The target was the small subunit of nitrite reductase (NADH) from Actinomycetota, or possibly one domain of it.

Target sequence: MTAIADPTWTLVGRVEDVPMLEGRTTAVDGRRIAIFRLPDGLAAIDAHCPHAAGPLADGIVADSCVTCPLHGRRFDLTTGLALNGDEAVAVHEIREEDGALWVRLA

Starting nanobody, numbered sequentially: QVQLVETGGGLVQAGGSLRLSCAASGNISIFNTLGWYRQAPGKQRELVAAITRDGRTRYADSVQGRFTISRDNAKNAVYLQMNSLTPEDTAVYFCNALRTLRSSPGGVERYWGQGTQVTVSS

Folding the sequences together gives this model.
């Protein structure tokens, strides 16, 4: 039986590959992650809306929130909580280092 | 299993204040987000306030400037200070915690308290 190791930082791309106020999908340890570039930083969340699995990386980004393109669920990119309901998505750690983007599953 | 228990609800006159407390049976530092929700009769449960592990806060528009969420990791507690209360704040208030399940792709765990009644008389 193999013990579950501590999570590690995974290189997922470069900051220049994520335009301002846009999202991009990546994978970390088999988990689909949406990465967003915001005026005040970066955000990483699970890639799919819990309502109908909408692709959150394709959503409209405004006011530090993303709106799922399928049914309009809005999620706060800081907390992962829906603004118009009680749904939630996981929020993960993200950092930039010398232009490289790193994600650690929370 | 973490259990959440809310206290501090009650009857208060409009313009008054209450402080809600949420006691956790375990270490709250493991939760990515802690929050307060409320549900008025006949309405959907709505987010009131949330606080992240690193202390960033978010509030519903209807309570911004009147309510303050805080956490005390040493006491395993989350608080909601409610000022300038109006009858529209009357609801059952629920504490909520969210944890990411790192070993399960896409997994989250949510924990809910049983709620505490807040009634604001005019």
């Amino acid at each position: 039986m193999t013990a579950i190791a501590d999570p590690t930082w995974t290189l997922v791309g470069r900051v220049e590959d994520v335009p301002m106020l846009e999202g991009r999908t990546t994978a970390v340890d088999g988990r689909r992650i949406a990465i967003f570039r915001l005026p005040d930083g970066l955000a990483a969340i699970d890639a799919h809306c819990p309502h109908a699995a909408g692709p959150l990386a394709d959503g409209i980004v405004a006011d530090s929130c993303v709106t799922c393109p399928l049914h309009g669920r809005r999620f706060d990119l800081t907390t992962g909580l829906a603004l118009n309901g009680d749904e939630a998505v996981a929020v993960h750690e993200i950092r930039e280092e010398d232009g490289a983007l790193w994600v650690r599953l929370a | 299993q973490v259990q959440l228990v809310e206290t501090g609800g009650g009857l208060v006159q409009a313009g008054g204040s209450l402080r809600l407390s949420c006691a956790a049976s375990g270490n709250i530092s493991i939760f990515n987000t802690l929050g307060w929700y409320r549900q008025a009769p006949g309405k959907q449960r709505e987010l009131v306030a949330a606080i992240t592990r690193d202390g960033r806060t978010r509030y519903a528009d209807s309570v911004q400037g009147r309510f303050t969420i805080s956490r005390d990791n040493a006491k395993n507690a989350v608080y909601l200070q409610m000022n300038s209360l109006t009858p529209e704040d009357t609801a059952v208030y629920f504490c909520n915690a969210l944890r990411t399940l790192r070993s399960s792709p896409g997994g989250v765990e949510r924990y809910w308290g049983q709620g505490t009644q807040v009634t604001v008389s005019s």

All structures and outcomes described here were computed, and no affinity was measured.

The first round introduced T33N and R58Y into the binder, and predicted affinity was essentially unchanged. In CDR1, N33 kept threonine's hydrogen bond to the backbone of target T79. In CDR2, Y58 gave up a salt bridge with target D76 and a hydrogen bond to T78, resting instead against D76 and L83. The starting sequence remained the working design.

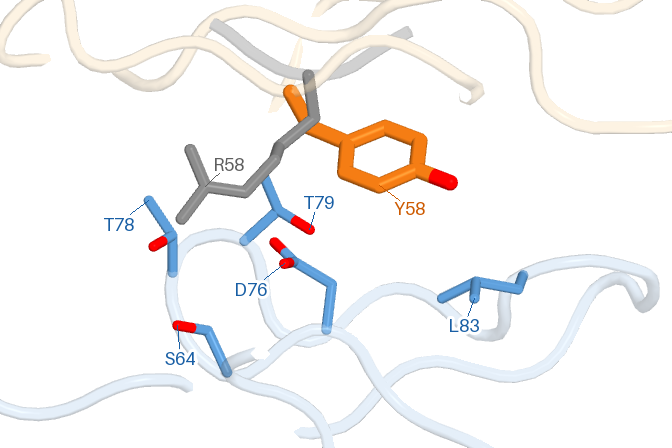
R58Y near target D76, T78, T79 and L83, with the old side chain gray, the new one orange and target residues blue. Only one of the repeated predictions is pictured each time, with dashes for its possible hydrogen bonds; the discussion ignores those that don't recur across predictions.

With L34V and G106Y, the modelled interaction got stronger. CDR1 position 34 made no lasting target contact with either side chain. In CDR3, G106 had only grazed target R31 and D46, whereas tyrosine lay against D46, H48, P50 and A53, and binder G107 gained a backbone hydrogen bond to target D46. The ring plausibly covered surface that glycine could not reach, although its effect was not isolated. Both substitutions entered the working design.

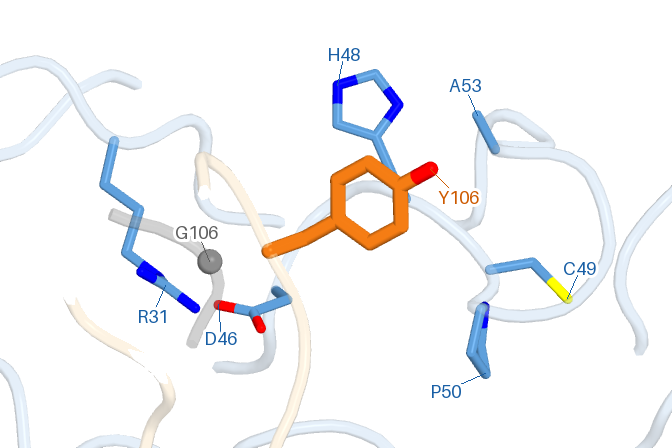
G106Y with target R31, D46, H48, P50 and A53.

Round three combined L101Y and R102Y in CDR3, and predicted affinity fell sharply. The backbone of L101 had hydrogen-bonded to target R31, while R102 had made only marginal contact. The variant could not be placed reliably on the target, so its contacts offered no explanation. The pair was dropped.

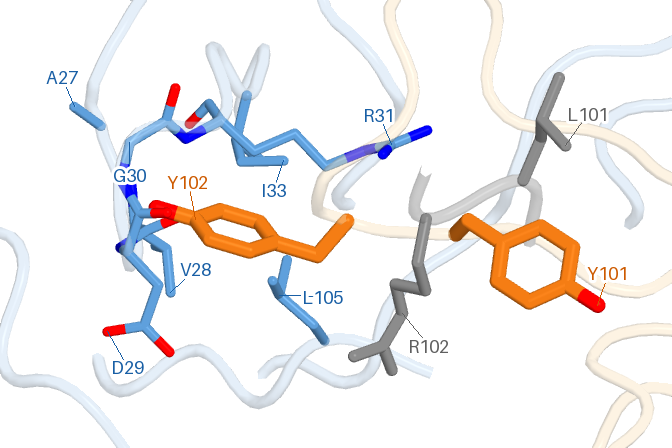
L101Y and R102Y, laid onto the earlier design's pose, near target D29, G30, R31 and L105.

The variant carrying R56K in CDR2 and G107S in CDR3 ranked lower and was set aside. K56 still touched target T78, but S107 lost glycine's backbone hydrogen bonds to target R31 and D46, and the binder shifted. Glycine allows backbone shapes that other residues adopt less easily, which may have mattered in this loop.

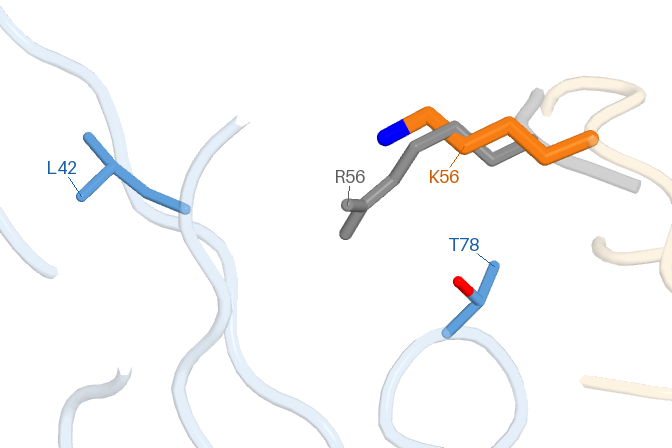
R56K beside target L42 and T78.

Pairing R56K with T33D made the modelled interaction much weaker. T33 had hydrogen-bonded to the backbone of target T79 and leaned on L81, and R56 had contacted target T78. No dependable pose emerged for the variant. A carboxylate beside a leucine on an acidic target could be costly, but that remained an inference. Neither substitution was kept.

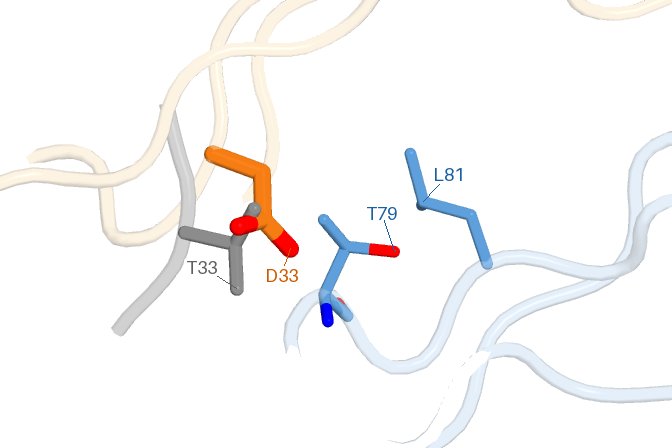
T33D beside target T79 and L81.

In round six, S104R and R110K in CDR3 raised predicted affinity. R104 lost serine's backbone hydrogen bond to target R31 and merely brushed G30, while K110 preserved arginine's bond to the backbone of target D86. These local changes did not explain the gain. It may have arisen in the binder framework, where Y37 newly met target L81 and the A82 backbone, and Q44 reached target N84, although R45 lost its salt bridge with target D86. Both substitutions were carried forward.

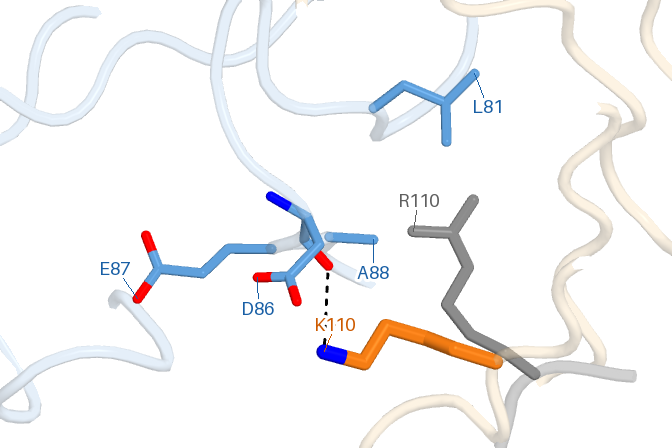
R110K with target L81, D86, E87 and A88.

Next came T33N with the CDR2 substitution A50T, and the design ranked far lower. N33 stayed against target T79 but lost the hydrogen bond to its backbone and the contact with L81. T50 touched target T79, as alanine had. The binder moved, and its framework lost hydrogen bonds to target A82 and G85. Since N33 had kept its bond in round one, crowding by T50 was a possible cause. The pair was discarded.

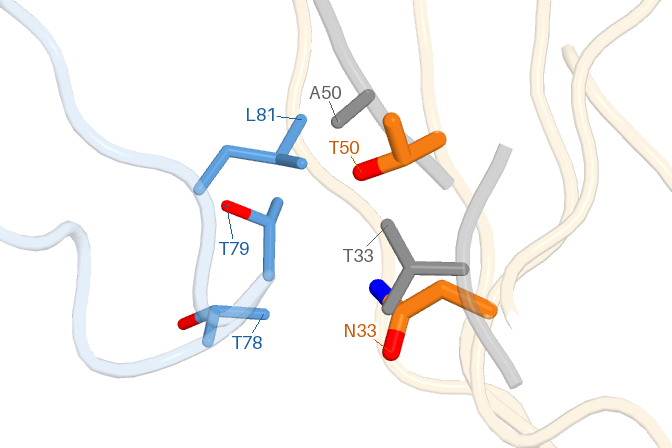
T33N and A50T around target T78, T79 and L81.

Predicted affinity fell when N96Y and L101M were introduced into CDR3. Where asparagine had hardly reached target L81, Y96 pressed against it and hydrogen-bonded to the target D86 backbone. M101 retained the backbone bond to target R31. However, framework contacts with target A82, N84 and G85 disappeared, suggesting that the local gain came at the expense of its surroundings. The working design stood.

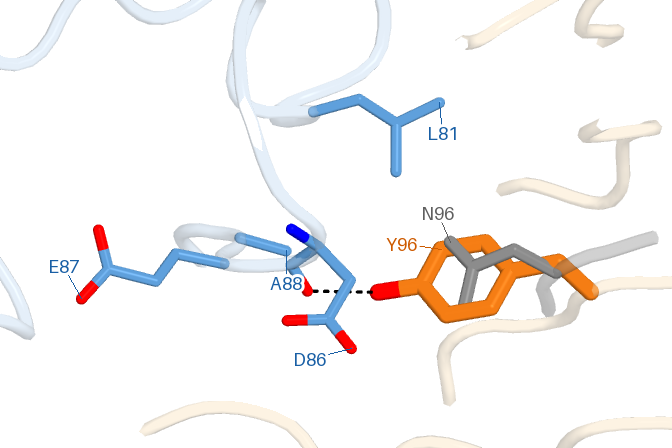
N96Y with target L81, D86, E87 and A88.

Round nine tested R56G and R104F, which greatly weakened the modelled interaction and were not retained. Glycine removed most of the packing that R56 had supplied against target T78, and F104 lacked even arginine's light touch on target G30. Binder Y37 also came away from target L81 and A82. Lost support at T78 may have loosened this side of the interface, but the two effects were not separated.

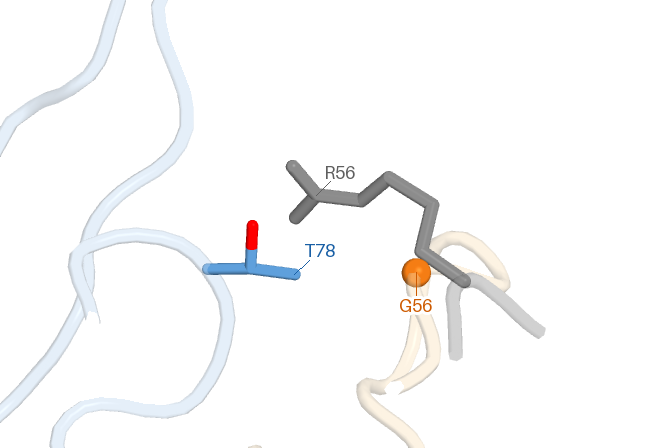
R56G beside target T78.

The CDR3 pair R102K and V108P produced a steep fall in predicted affinity. R102 had contacted target P7 and hydrogen-bonded to the backbone of target A106, and lysine did neither. P108 covered target A88 and A90, like valine, and added V89, yet framework contacts with target L81, N84 and G85 were lost. Lysine's shorter reach or proline's rigid backbone could have been responsible. Both were left behind.

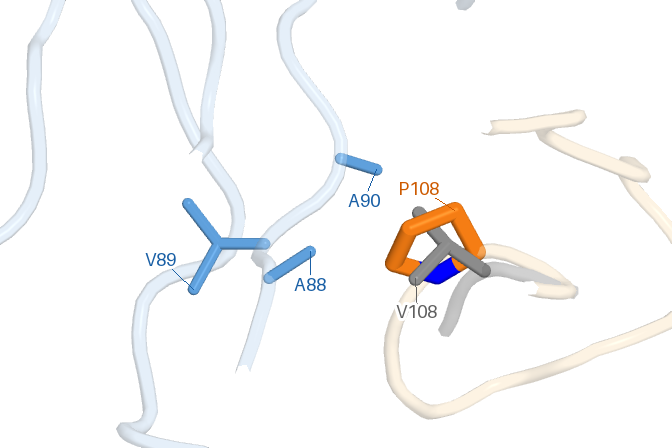
V108P against target A88, V89 and A90.

With T100L and G107T, both in CDR3, the design ranked far lower and was not adopted. L100 met the same target residues as threonine, A90 and A106. T107 lost glycine's faint contacts with target R31, D46 and A90, while binder L101 lost its bond to target R31 and binder V108 left target A88. As with G107S, a side chain at position 107 may have distorted the loop.

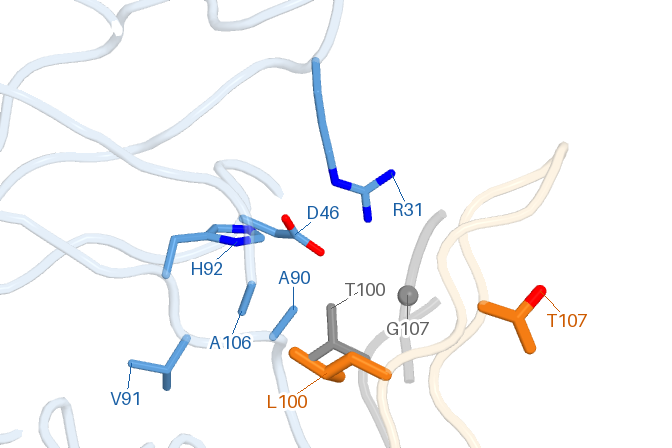
T100L and G107T with target R31, D46, A90 and A106.

Round twelve combined R58Y with T100F, and predicted affinity rose. Y58 again rested on target D76 and L83, giving up arginine's salt bridge with D76 and its hydrogen bond to the D63 backbone. F100 lay on target A90 and V91, where threonine had met A90 and A106. An aromatic ring plausibly suited that small hydrophobic patch, though neither substitution was tested alone. Both joined the working design.

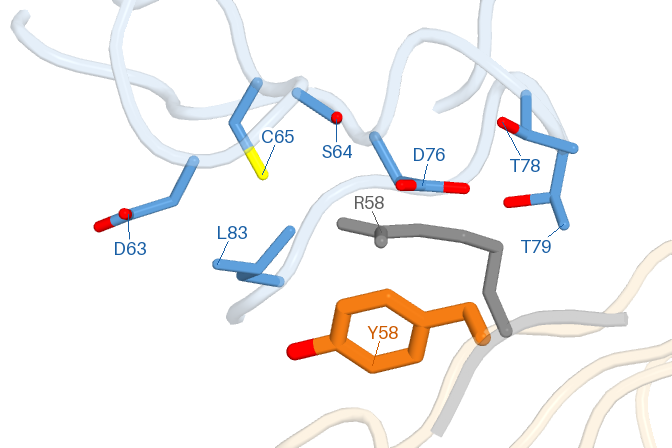
R58Y with target D63, D76, T78, T79 and L83.

The modelled interaction got weaker with Y58L and V108Y. L58 retained the contacts with target D76 and L83 and added T79. Y108 hydrogen-bonded to the backbone of target A88 but no longer covered V89 and A90. Binder Y37 lost its hold on target L81 and A82, and a restored salt bridge between binder R45 and target D86 evidently did not compensate. The working design was unchanged.

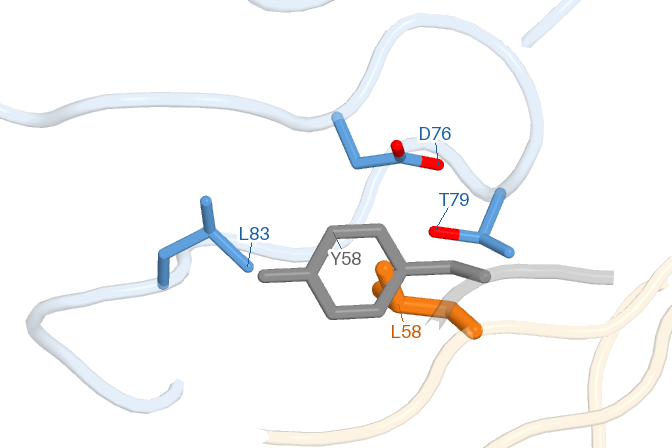
Y58L beside target D76, T79 and L83.

L101W and G107I followed, and predicted affinity fell markedly. Neither new residue held a steady contact, so the backbone bond from position 101 to target R31 vanished, along with glycine's light contacts around target D46. This was again consistent with a need for glycine at 107, although the bulky tryptophan could also have contributed. Neither was carried forward.

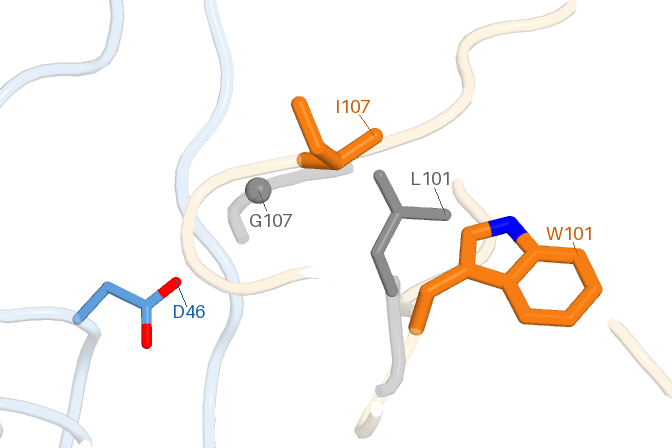
L101W and G107I with target D46.

In round fifteen, the variant with T33I and Y106W ranked far lower and was dropped. T33 had bonded to the backbone of target T79, and Y106 had rested on target R31. Isoleucine lacks threonine's hydroxyl and tryptophan needs more room than tyrosine, but the predicted pose was too uncertain to show whether either difference mattered.

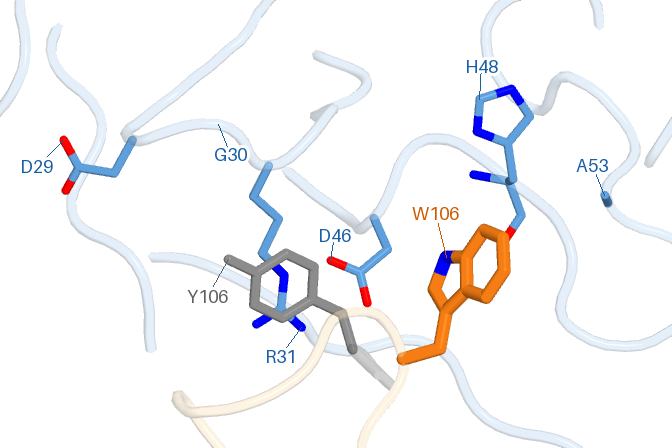
Y106W with target R31, D46, H48 and A53.

Introducing Y58F and F100D left the modelled interaction much weaker. F58 reproduced tyrosine's contacts with target D76 and L83. D100 formed a salt bridge with target R31 but abandoned A90 and V91, and contacts elsewhere with target L81 and V89 were lost. The new charge pair appeared to be a poor exchange for hydrophobic packing, and the substitutions were not kept.

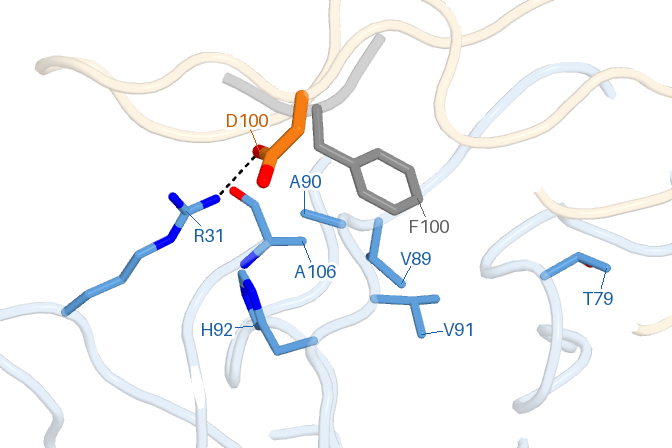
F100D with target R31, V89, A90 and V91.

Y58D together with L101I lowered predicted affinity. I101 maintained the backbone hydrogen bond to target R31. D58 lost tyrosine's contact with target L83 and placed a negative charge close to target D76, so repulsion and reduced packing were the likely costs. The working design stayed as it was.

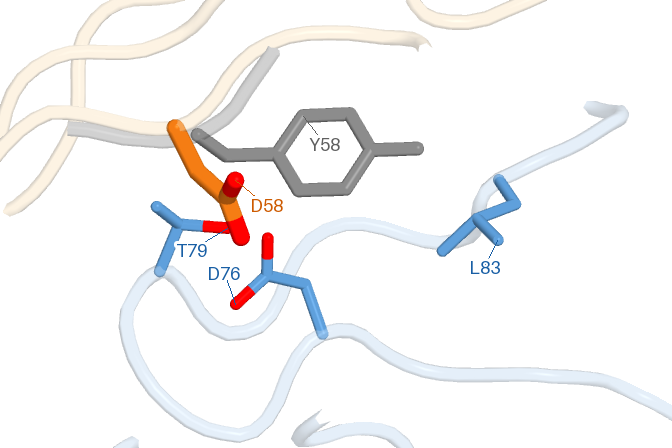
Y58D beside target D76, T79 and L83.

Round eighteen paired Y58H with F100K, and the design ranked far lower. Y58 had lain against target D76 and L83, and F100 against target A90 and V91, but no trustworthy placement was found for their replacements. Lysine, like aspartate, may have been ill suited to the nonpolar patch facing position 100. Both substitutions were discarded.

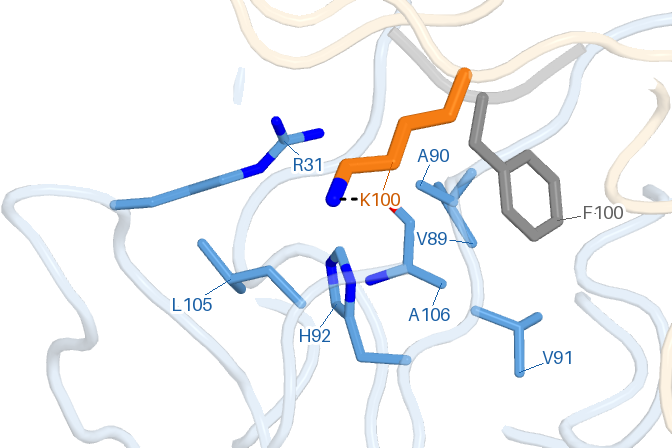
F100K with target R31, A90, V91 and A106.

With A50L and F100Y, predicted affinity fell. Y100 kept the packing on target A90 and V91, adding contact with A106 and a hydrogen bond to the V91 backbone. L50 reached target T78 as well as T79, but the binder changed position. Its T33 lost both target T79 and L81, and its D54 approached the like-charged target E93. As with A50T, a larger residue at 50 may have displaced CDR1. The pair was not adopted.

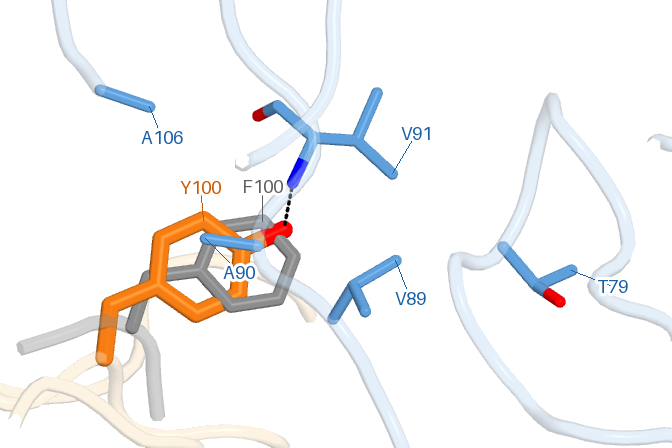
F100Y with target V89, A90, V91 and A106.

The best design overall was the working design from round twelve, carrying L34V, R58Y, T100F, S104R, G106Y and R110K. It ranked far higher than the starting nanobody, and its interface was predicted with confidence.

Final sequence: QVQLVETGGGLVQAGGSLRLSCAASGNISIFNTVGWYRQAPGKQRELVAAITRDGRTYYADSVQGRFTISRDNAKNAVYLQMNSLTPEDTAVYFCNALRFLRSRPYGVEKYWGQGTQVTVSS

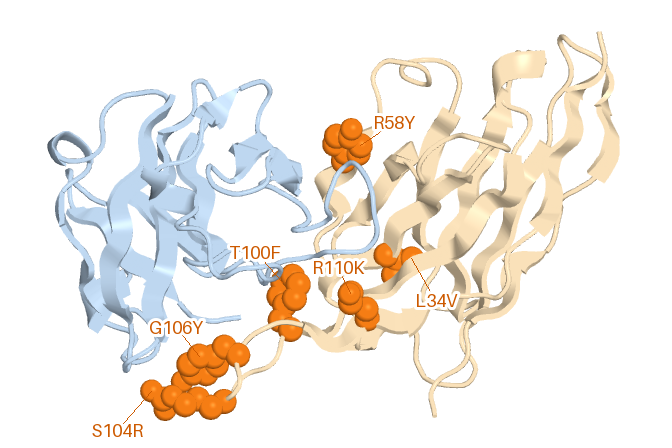
The final complex, with the target pale blue, the binder pale orange and side chains that differ from the start shown as orange spheres.

Because substitutions came in pairs, the preferences at single positions remained inferences. The predictions favored a binder that followed the target from D76 to V91, combining nonpolar packing with hydrogen bonds to the target backbone. Around target T78 and T79, this meant a small hydrogen-bonding threonine at binder position 33, a compact alanine at 50, and support from T52 and R56, with tyrosine at 58 spanning target D76 and L83. Binder framework residues Y37, R45, L47 and W112 held the target from L81 to D86, assisted by binder K110.

In CDR3, the predictions favored hydrophobic L98, F100 and V108 over target A88 to V91, tyrosine at 106 beside target R31, and glycine at 107. The backbone of binder L101 bonded to target R31, and binder R102 held the target's terminal A106. They disfavored designs with a charge at 100, aspartate at 58, aspartate or isoleucine at 33, a larger residue at 50 or a side chain at 107, along with new local contacts gained at the cost of the framework's hydrogen bonds to the target backbone.